Mutating a minibinder against PyrR

The target is the bifunctional protein PyrR from Actinomycetes.

Target sequence: MMARAVLSQADISRALTRISHEILESNRGSSDLVILGIPTRGVILARRIAETIARIEPDAAPPQAGALDVTMYRDDLTRTRTRTPQPTELPPGGIDGKTVVLVDDVLYSGRTIRAAFDALSDLGRARAVRLAVLVDRGHREFPIRADFVGKNLPSSTRERINVCLSEVDGEDAVTIDDAAPADAAATEGGEA

Starting binder: HGEKVELTEEQEQFIKSFISFVKLLFRRGPPTERQLRIIRRYARYLLREFGPKVADRATREFKREARKEPNPYARKGLLIAARILKEEARKQ

Structure prediction before any mutation:
Amino acid sequence: MMARAVLSQADISRALTRISHEILESNRGSSDLVILGIPTRGVILARRIAETIARIEPDAAPPQAGALDVTMYRDDLTRTRTRTPQPTELPPGGIDGKTVVLVDDVLYSGRTIRAAFDALSDLGRARAVRLAVLVDRGHREFPIRADFVGKNLPSSTRERINVCLSEVDGEDAVTIDDAAPADAAATEGGEA
Amino acid sequence: HGEKVELTEEQEQFIKSFISFVKLLFRRGPPTERQLRIIRRYARYLLREFGPKVADRATREFKREARKEPNPYARKGLLIAARILKEEARKQ
Repeated sequence: MMARAVLSQADISRALTRISHEILESNRGSSDLVILGIPTRGVILARRIAETIARIEPDAAPPQAGALDVTMYRDDLTRTRTRTPQPTELPPGGIDGKTVVLVDDVLYSGRTIRAAFDALSDLGRARAVRLAVLVDRGHREFPIRADFVGKNLPSSTRERINVCLSEVDGEDAVTIDDAAPADAAATEGGEA
Repeated sequence: HGEKVELTEEQEQFIKSFISFVKLLFRRGPPTERQLRIIRRYARYLLREFGPKVADRATREFKREARKEPNPYARKGLLIAARILKEEARKQ
């Protein structure tokens, strides 16, 4: 067994704190800020970021974390099993005129983020959309860059990056294993 | 009253999520063609994964929600989603 840890719990905590400060600095505060996570782990990260922002600016109204399911917005030729969609949850007032920060755990091909843009365009007119990811592993298939990155983690396409968060996995960690997956099993975001 | 379909937690959550999503899409006006395709994907997923009895229950839930919905765009959207569910079920 050769899963190697690349981020500990403390590393993840520091990355999310830094991302939270960067978001606030680029947005000049939190008043028009909406944090939307892409299920499942992106929602957890979005909630943690929103809580951290609230701690950084306790006298301001805290940003609300929500969820943006993109399952049905993926390319229509997903002929294998489609994962079960999760609820999309927007703050009161929606996204119109807001700065939306999309949150995902791993940025890989960019296909998930492309789907997220389509989903957002159906839900309102954000003033701006920013992207935060815990891990950018490269291997882009679209010209998409994250605005806030926890860790740049170059990896081969044969490696699997696993983001574990205590809320769903029992622990916080980012690990890499040398899983040479069958072609049907290899996907963005690691193994579930 | 015939046979009542008991929903699993997953099925109930999916139907609530689908209804909520349709309300979000239709708050501002009629849907675009892309939005209708997305609603049809939800309907196809429901039929494929949960079967026609759950889809029939979902159709009734959409109609019930529409009767309660004060926003006229969202109300019409819920009825459109119910119609799409029935259309997709007939293709089975």

All structures and changes in binding here are computed, not measured.

The first trial puts tyrosine in place of Arg41, on the binder's second helix, and predicted binding falls sharply. Arginine hydrogen-bonds to the target backbone at Met72 and Arg74. Tyrosine rests against target Thr71, Met72 and Pro85 but makes neither bond, and the pose shifts. The starting design remains the parent, the best design so far, on which each trial builds.

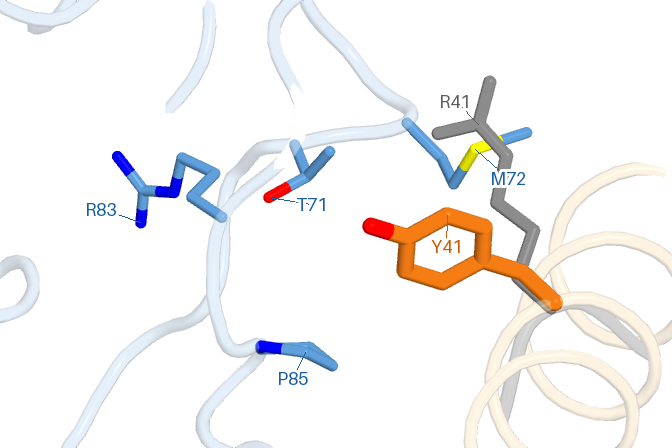
Tyrosine (orange) in place of Arg41 (gray), with target Thr71, Met72, Arg83 and Pro85 (blue) and the old binder laid onto the new pose. Dashes in these pictures mark polar contacts in a single prediction; the text follows the consensus of the predictions, so the two can differ.

With phenylalanine in place of Gln35, isoleucine in place of Tyr45 and glutamate in place of Arg48, all on helix 2, the predicted outcome is essentially no change. Glu48 gains a salt bridge to target Arg79, while position 35 loses its hydrogen bond to the target's Asp122 backbone and position 45 leaves target Pro85. Gains and losses may cancel, and the parent stays.

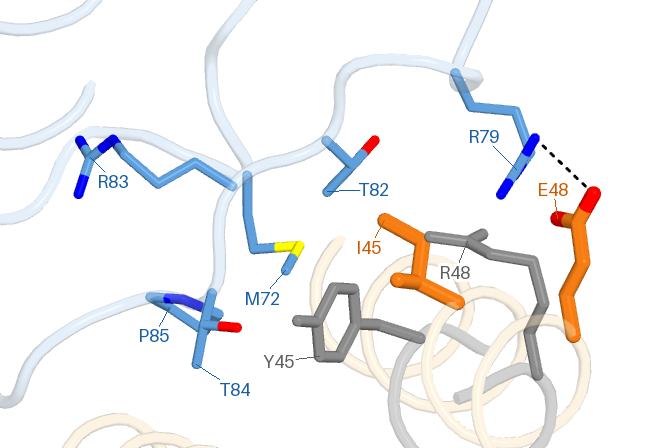
Isoleucine for Tyr45 and glutamate for Arg48, with target Met72, Arg79 and Pro85.

Aspartate in place of Glu10, on helix 1, leaves modelled binding about where it was. The shorter acid no longer holds target Thr84, so that hydrogen bond seems dispensable in this parent. Glu10 is retained.

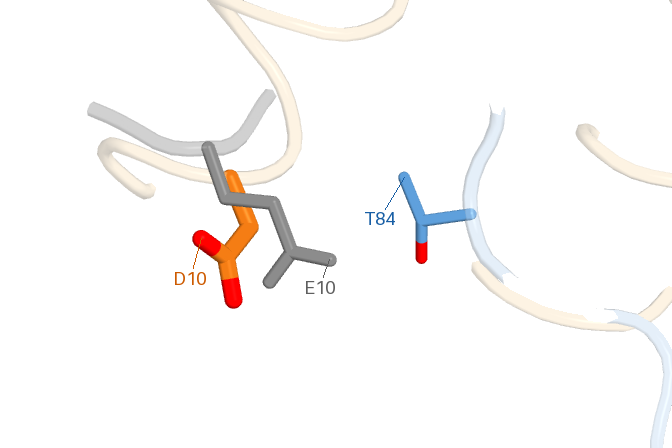
Aspartate for Glu10, with target Thr84.

With arginine in place of Ser17 and leucine in place of Arg28 on helix 1, plus valine in place of Ile38 on helix 2, the interface is expected to weaken. Arg17 pairs with target Glu89, but Leu28 finds no lasting partner, and the smaller Val38 keeps target Tyr73 while losing Met72. No single mutation can be blamed, and all are dropped.

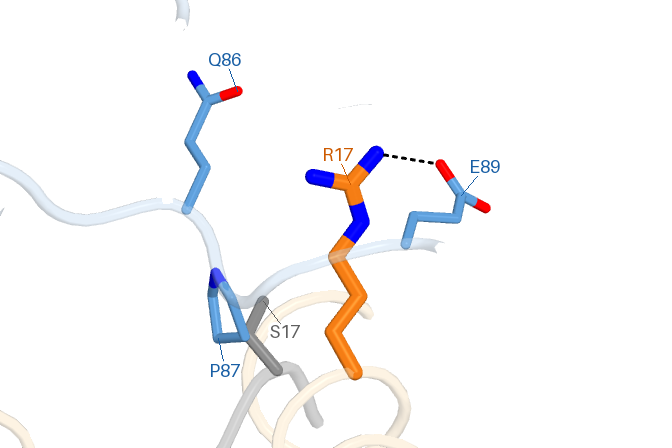
Arginine for Ser17, with target Gln86, Pro87 and Glu89.

Modelling suggests that alanine in place of Phe14, on helix 1, enhances recognition of the target. The ring lay against target Pro85, which alanine only grazes, but binder Gln13 now hydrogen-bonds to that proline's backbone. Less bulk may let the helix settle against the target loop. This becomes the parent.

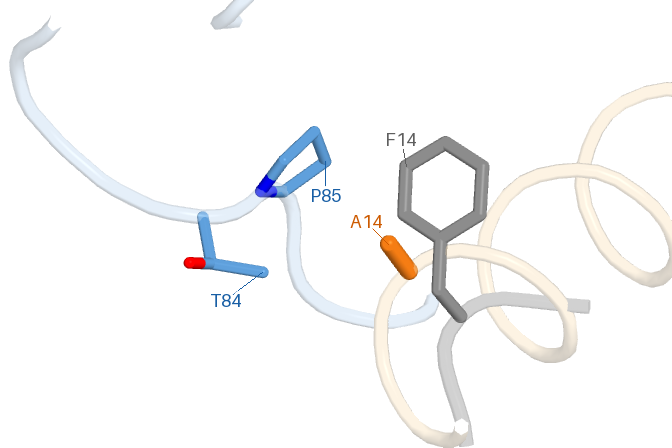
Alanine for Phe14, with target Thr84 and Pro85.

With arginine in place of Tyr45, predicted binding is greatly reduced. Arginine reaches the target backbone at Thr71 and Arg74 but gives up the ring's packing against target Met72 and Pro85. Binder Glu10, Gln13 and Ser17 also lose hydrogen bonds. Polar contacts apparently substitute poorly on this nonpolar patch, and the parent stands.

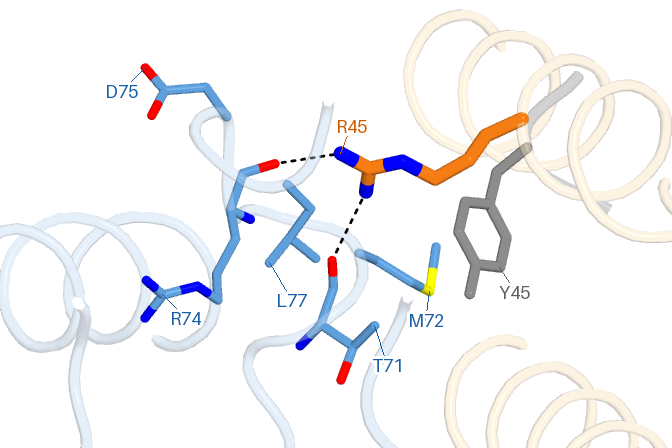
Arginine for Tyr45, with target Thr71, Met72 and Arg74 and the old binder laid onto the new pose.

For tryptophan in place of Ser20 and methionine in place of Arg28 on helix 1, with valine in place of Arg48, the computed outcome is a large loss. Trp20 lies against target Pro87 but lacks serine's hydrogen bond to the target's Thr88 backbone, and Met28 cannot keep the salt bridge to target Asp96. Position 48 has no stable contact either way, so the lost polar links are the likelier cause. None is kept.

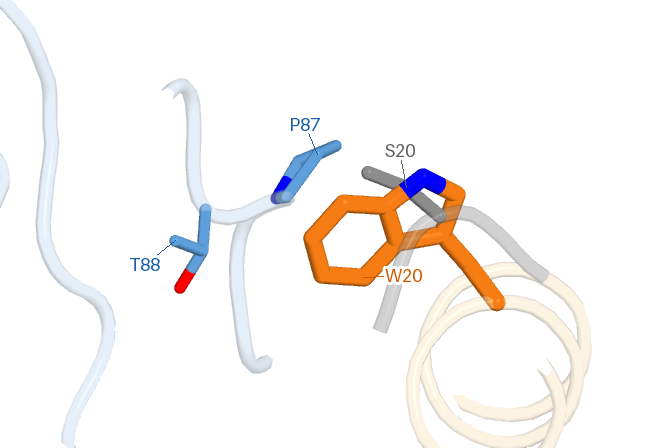
Tryptophan for Ser20, with target Pro87 and Thr88.

Tyrosine in place of Arg41, now in the Ala14 parent, shifts predicted binding unfavorably. The ring meets target Met72 and Leu77, but the bonds to the target backbone again disappear. The same loss in two backgrounds suggests that arginine's hydrogen-bond donors matter, and it stays.

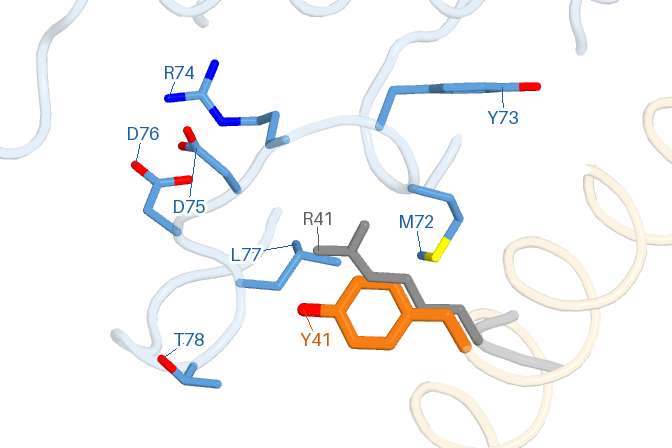
Tyrosine for Arg41, with target Met72, Arg74 and Leu77.

With isoleucine in place of Leu25 on helix 1, and phenylalanine in place of Tyr45 and glutamine in place of Glu49 on helix 2, the interface is predicted to strengthen. Ile25 still leans on target Asp122. Phe45 keeps target Met72 and Pro85 and adds Thr82, whose backbone hydrogen-bonds to Gln49. An amide can donate a hydrogen bond where a carboxylate cannot, which may help, but the credit cannot be divided. All three pass into the new parent.

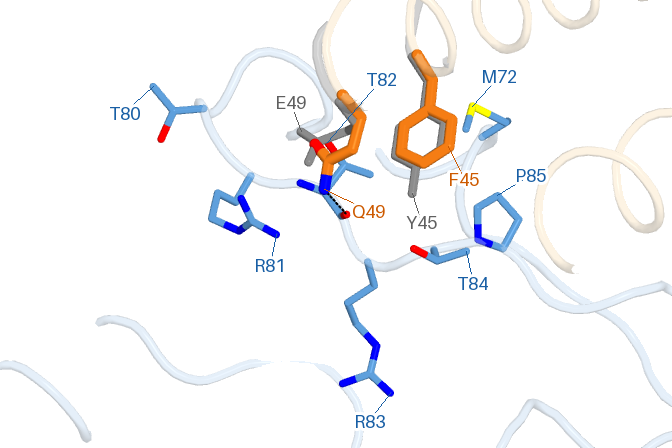
Phenylalanine for Tyr45 and glutamine for Glu49, with target Met72, Thr82 and Pro85.

The model suggests that phenylalanine in place of Tyr42, on helix 2, hardly affects recognition. Either ring covers target Met72 and Pro85, so the hydroxyl seems to add little. The parent keeps tyrosine.

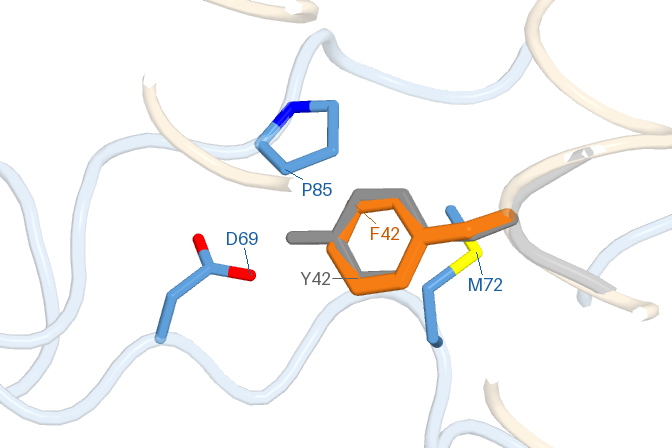
Phenylalanine for Tyr42, with target Asp69, Met72 and Pro85.

With isoleucine in place of Ala14, computed binding is reduced. Packing against target Pro85 returns, but binder Gln13 loses its bond to that residue's backbone. As with phenylalanine, bulk here seems to cost more than it gains, so alanine stays.

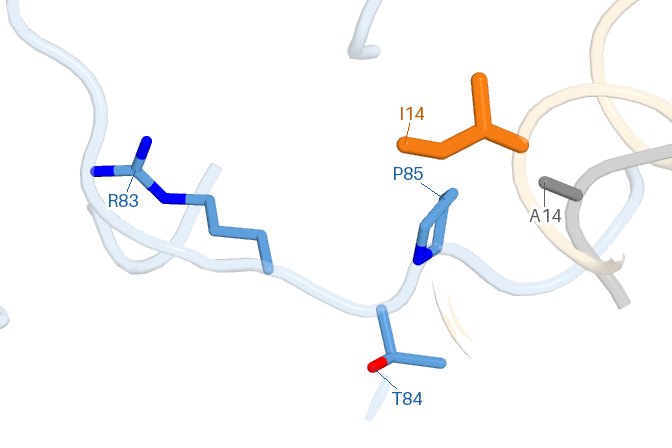
Isoleucine for Ala14, with target Arg83, Thr84 and Pro85.

For tyrosine in place of Gln49, the predicted result is a loss of engagement. The ring only skims target Leu77, Thr80 and Thr82, probably too little to repay the lost hydrogen bond to the Thr82 backbone. Glutamine is retained.

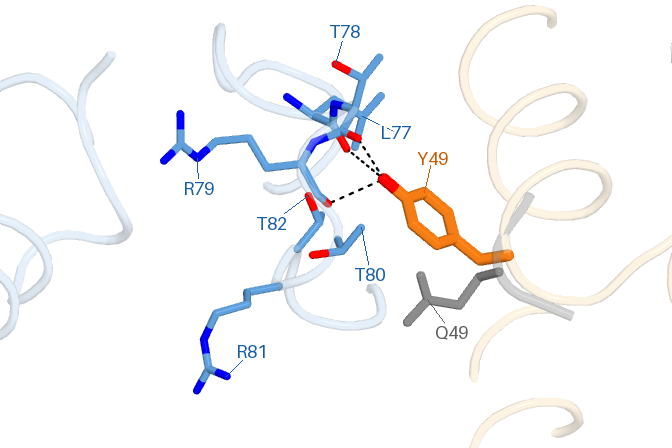
Tyrosine for Gln49, with target Leu77, Thr80 and Thr82.

Phenylalanine in place of Arg41, with tryptophan in place of both Phe45 and Gln49, moves modelled binding unfavorably. Trp45 still covers target Met72 and Pro85, and Trp49 meets target Arg81, but Phe41 has no lasting contact. Positions 41 and 49 both lose their bonds to the target backbone, a plausible cause. The parent is unchanged.

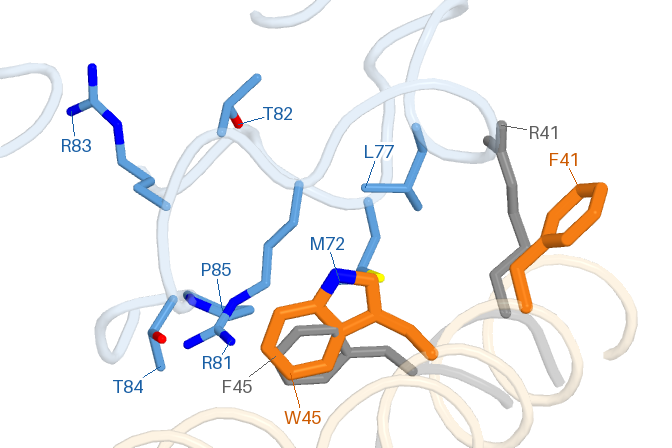
Tryptophan for Phe45 and phenylalanine for Arg41, with target Met72, Leu77, Thr84 and Pro85.

With arginine in place of Glu10, histidine in place of Tyr42 and tyrosine in place of Phe45, the interface is expected to become much weaker. Arg10 still bonds to target Thr84, and Tyr45 trades packing against target Thr82 for a bond to the Arg83 backbone. Target Pro85, however, loses its contact with position 42 and its hydrogen bonds to binder Gln13 and Ser17. That looser grip may explain the result, and the set is discarded.

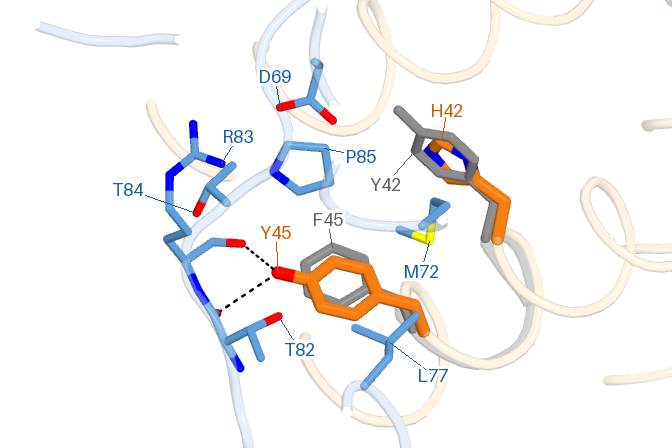
Tyrosine for Phe45 and histidine for Tyr42, with target Met72, Thr82, Arg83 and Pro85.

Modelling indicates that histidine in place of Glu10 strongly hinders recognition. Histidine keeps the hydrogen bond to target Thr84 and loses only the packing against it. Aspartate lost both without penalty in an earlier parent, so the contacts do not explain this. Glu10 stays.

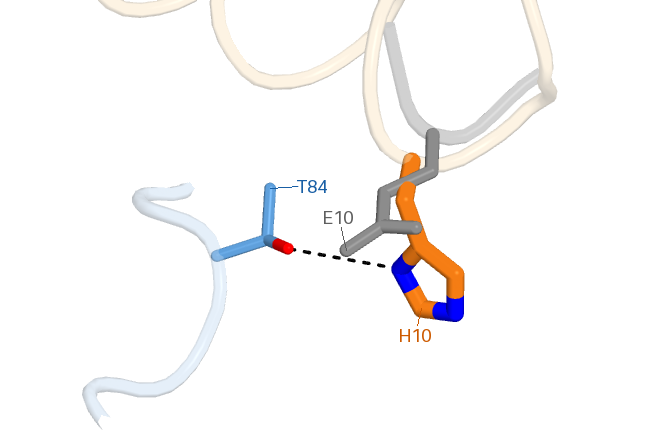
Histidine for Glu10, with target Thr84.

With isoleucine in place of Ala74, on the binder's fourth helix, predicted binding improves. Neither side chain makes stable contact with the target. Elsewhere, binder Arg28 gains packing against target Leu123, while binder Arg41 leaves target Leu77. The effect is presumably indirect, perhaps through the binder's own packing. This becomes the parent.

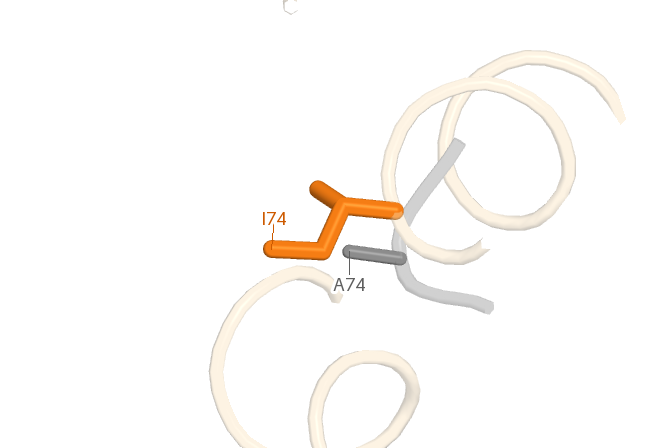
Isoleucine for Ala74, with no target residue near enough to draw.

For glutamate in place of both Lys16 and Arg27, and lysine in place of Arg28, all on helix 1, the computed outcome is little change. Glu16 settles against target Pro87, position 27 loses only a glancing contact with target Pro92, and Lys28 preserves the salt bridge to target Asp96. Either positive side chain seems to serve at 28. The parent is kept.

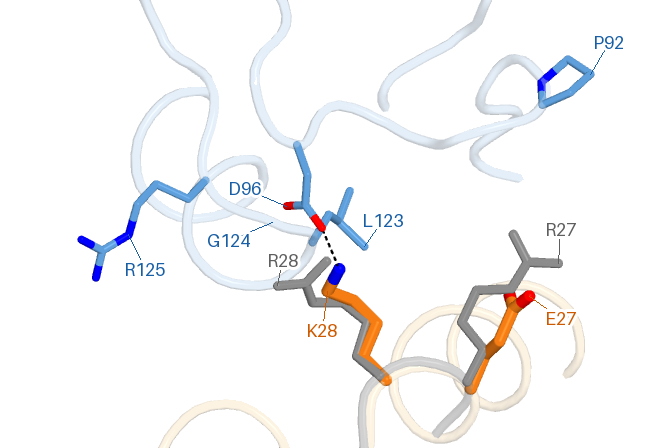
Lysine for Arg28 and glutamate for Arg27, with target Pro92, Asp96 and Leu123.

Arginine in place of Lys86, on helix 4, leaves predicted binding much as it was. The charge is conserved and neither residue steadily engages the target. The mutation is not carried forward.

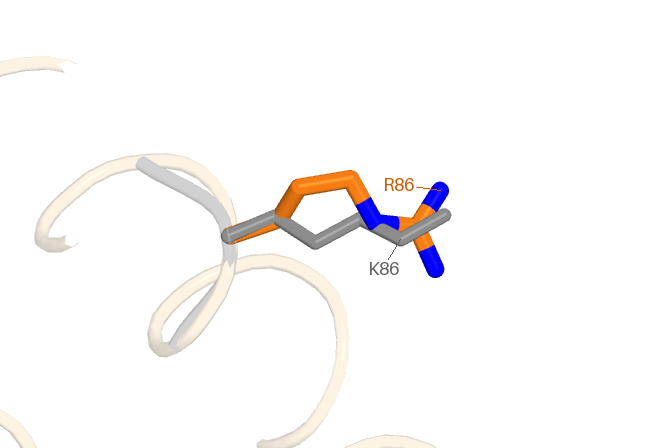
Arginine for Lys86, with no target residue near enough to draw.

The best design carries Ala14, Ile25, Phe45, Gln49 and Ile74. It is predicted to bind far better than the starting design, with a confidently modelled interface.

Final binder: HGEKVELTEEQEQAIKSFISFVKLIFRRGPPTERQLRIIRRYARFLLRQFGPKVADRATREFKREARKEPNPYIRKGLLIAARILKEEARKQ

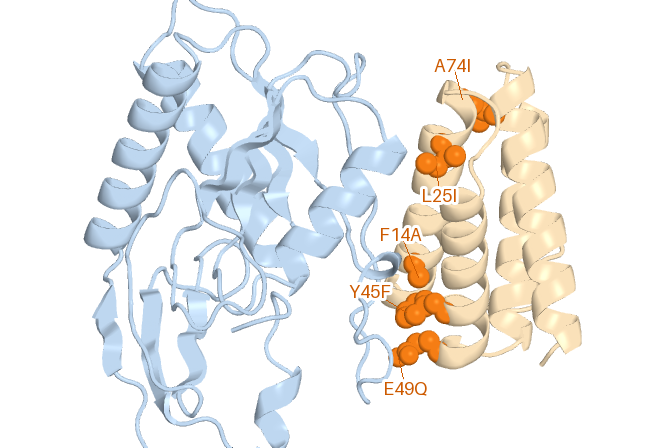
The final complex, with the target pale blue, the binder pale orange and the side chains that differ from the start as orange spheres.

The predictions favor nonpolar cover for target Met72, Tyr73 and Pro85, supplied by binder Phe21, Ile38, tyrosine or phenylalanine at 42, and phenylalanine at 45. Around this patch they favor hydrogen bonds to the target backbone from Gln13, Ser17, Ser20 and Arg41, with a small residue at 14. Glutamine is preferred to tyrosine at 49, although its backbone bond is not among the final model's contacts. Positive side chains meet the target's acids: arginine or lysine at 28 for Asp96, and Arg34, never varied, for Asp118 and Asp122. An acid at binder position 10 and isoleucine at 74 are also favored, for reasons the contacts leave open.

The predictions argue against bulk at 14, histidine at 10, arginine at 45, and trading backbone hydrogen bonds for aromatic rings at 41, 49 and possibly 20.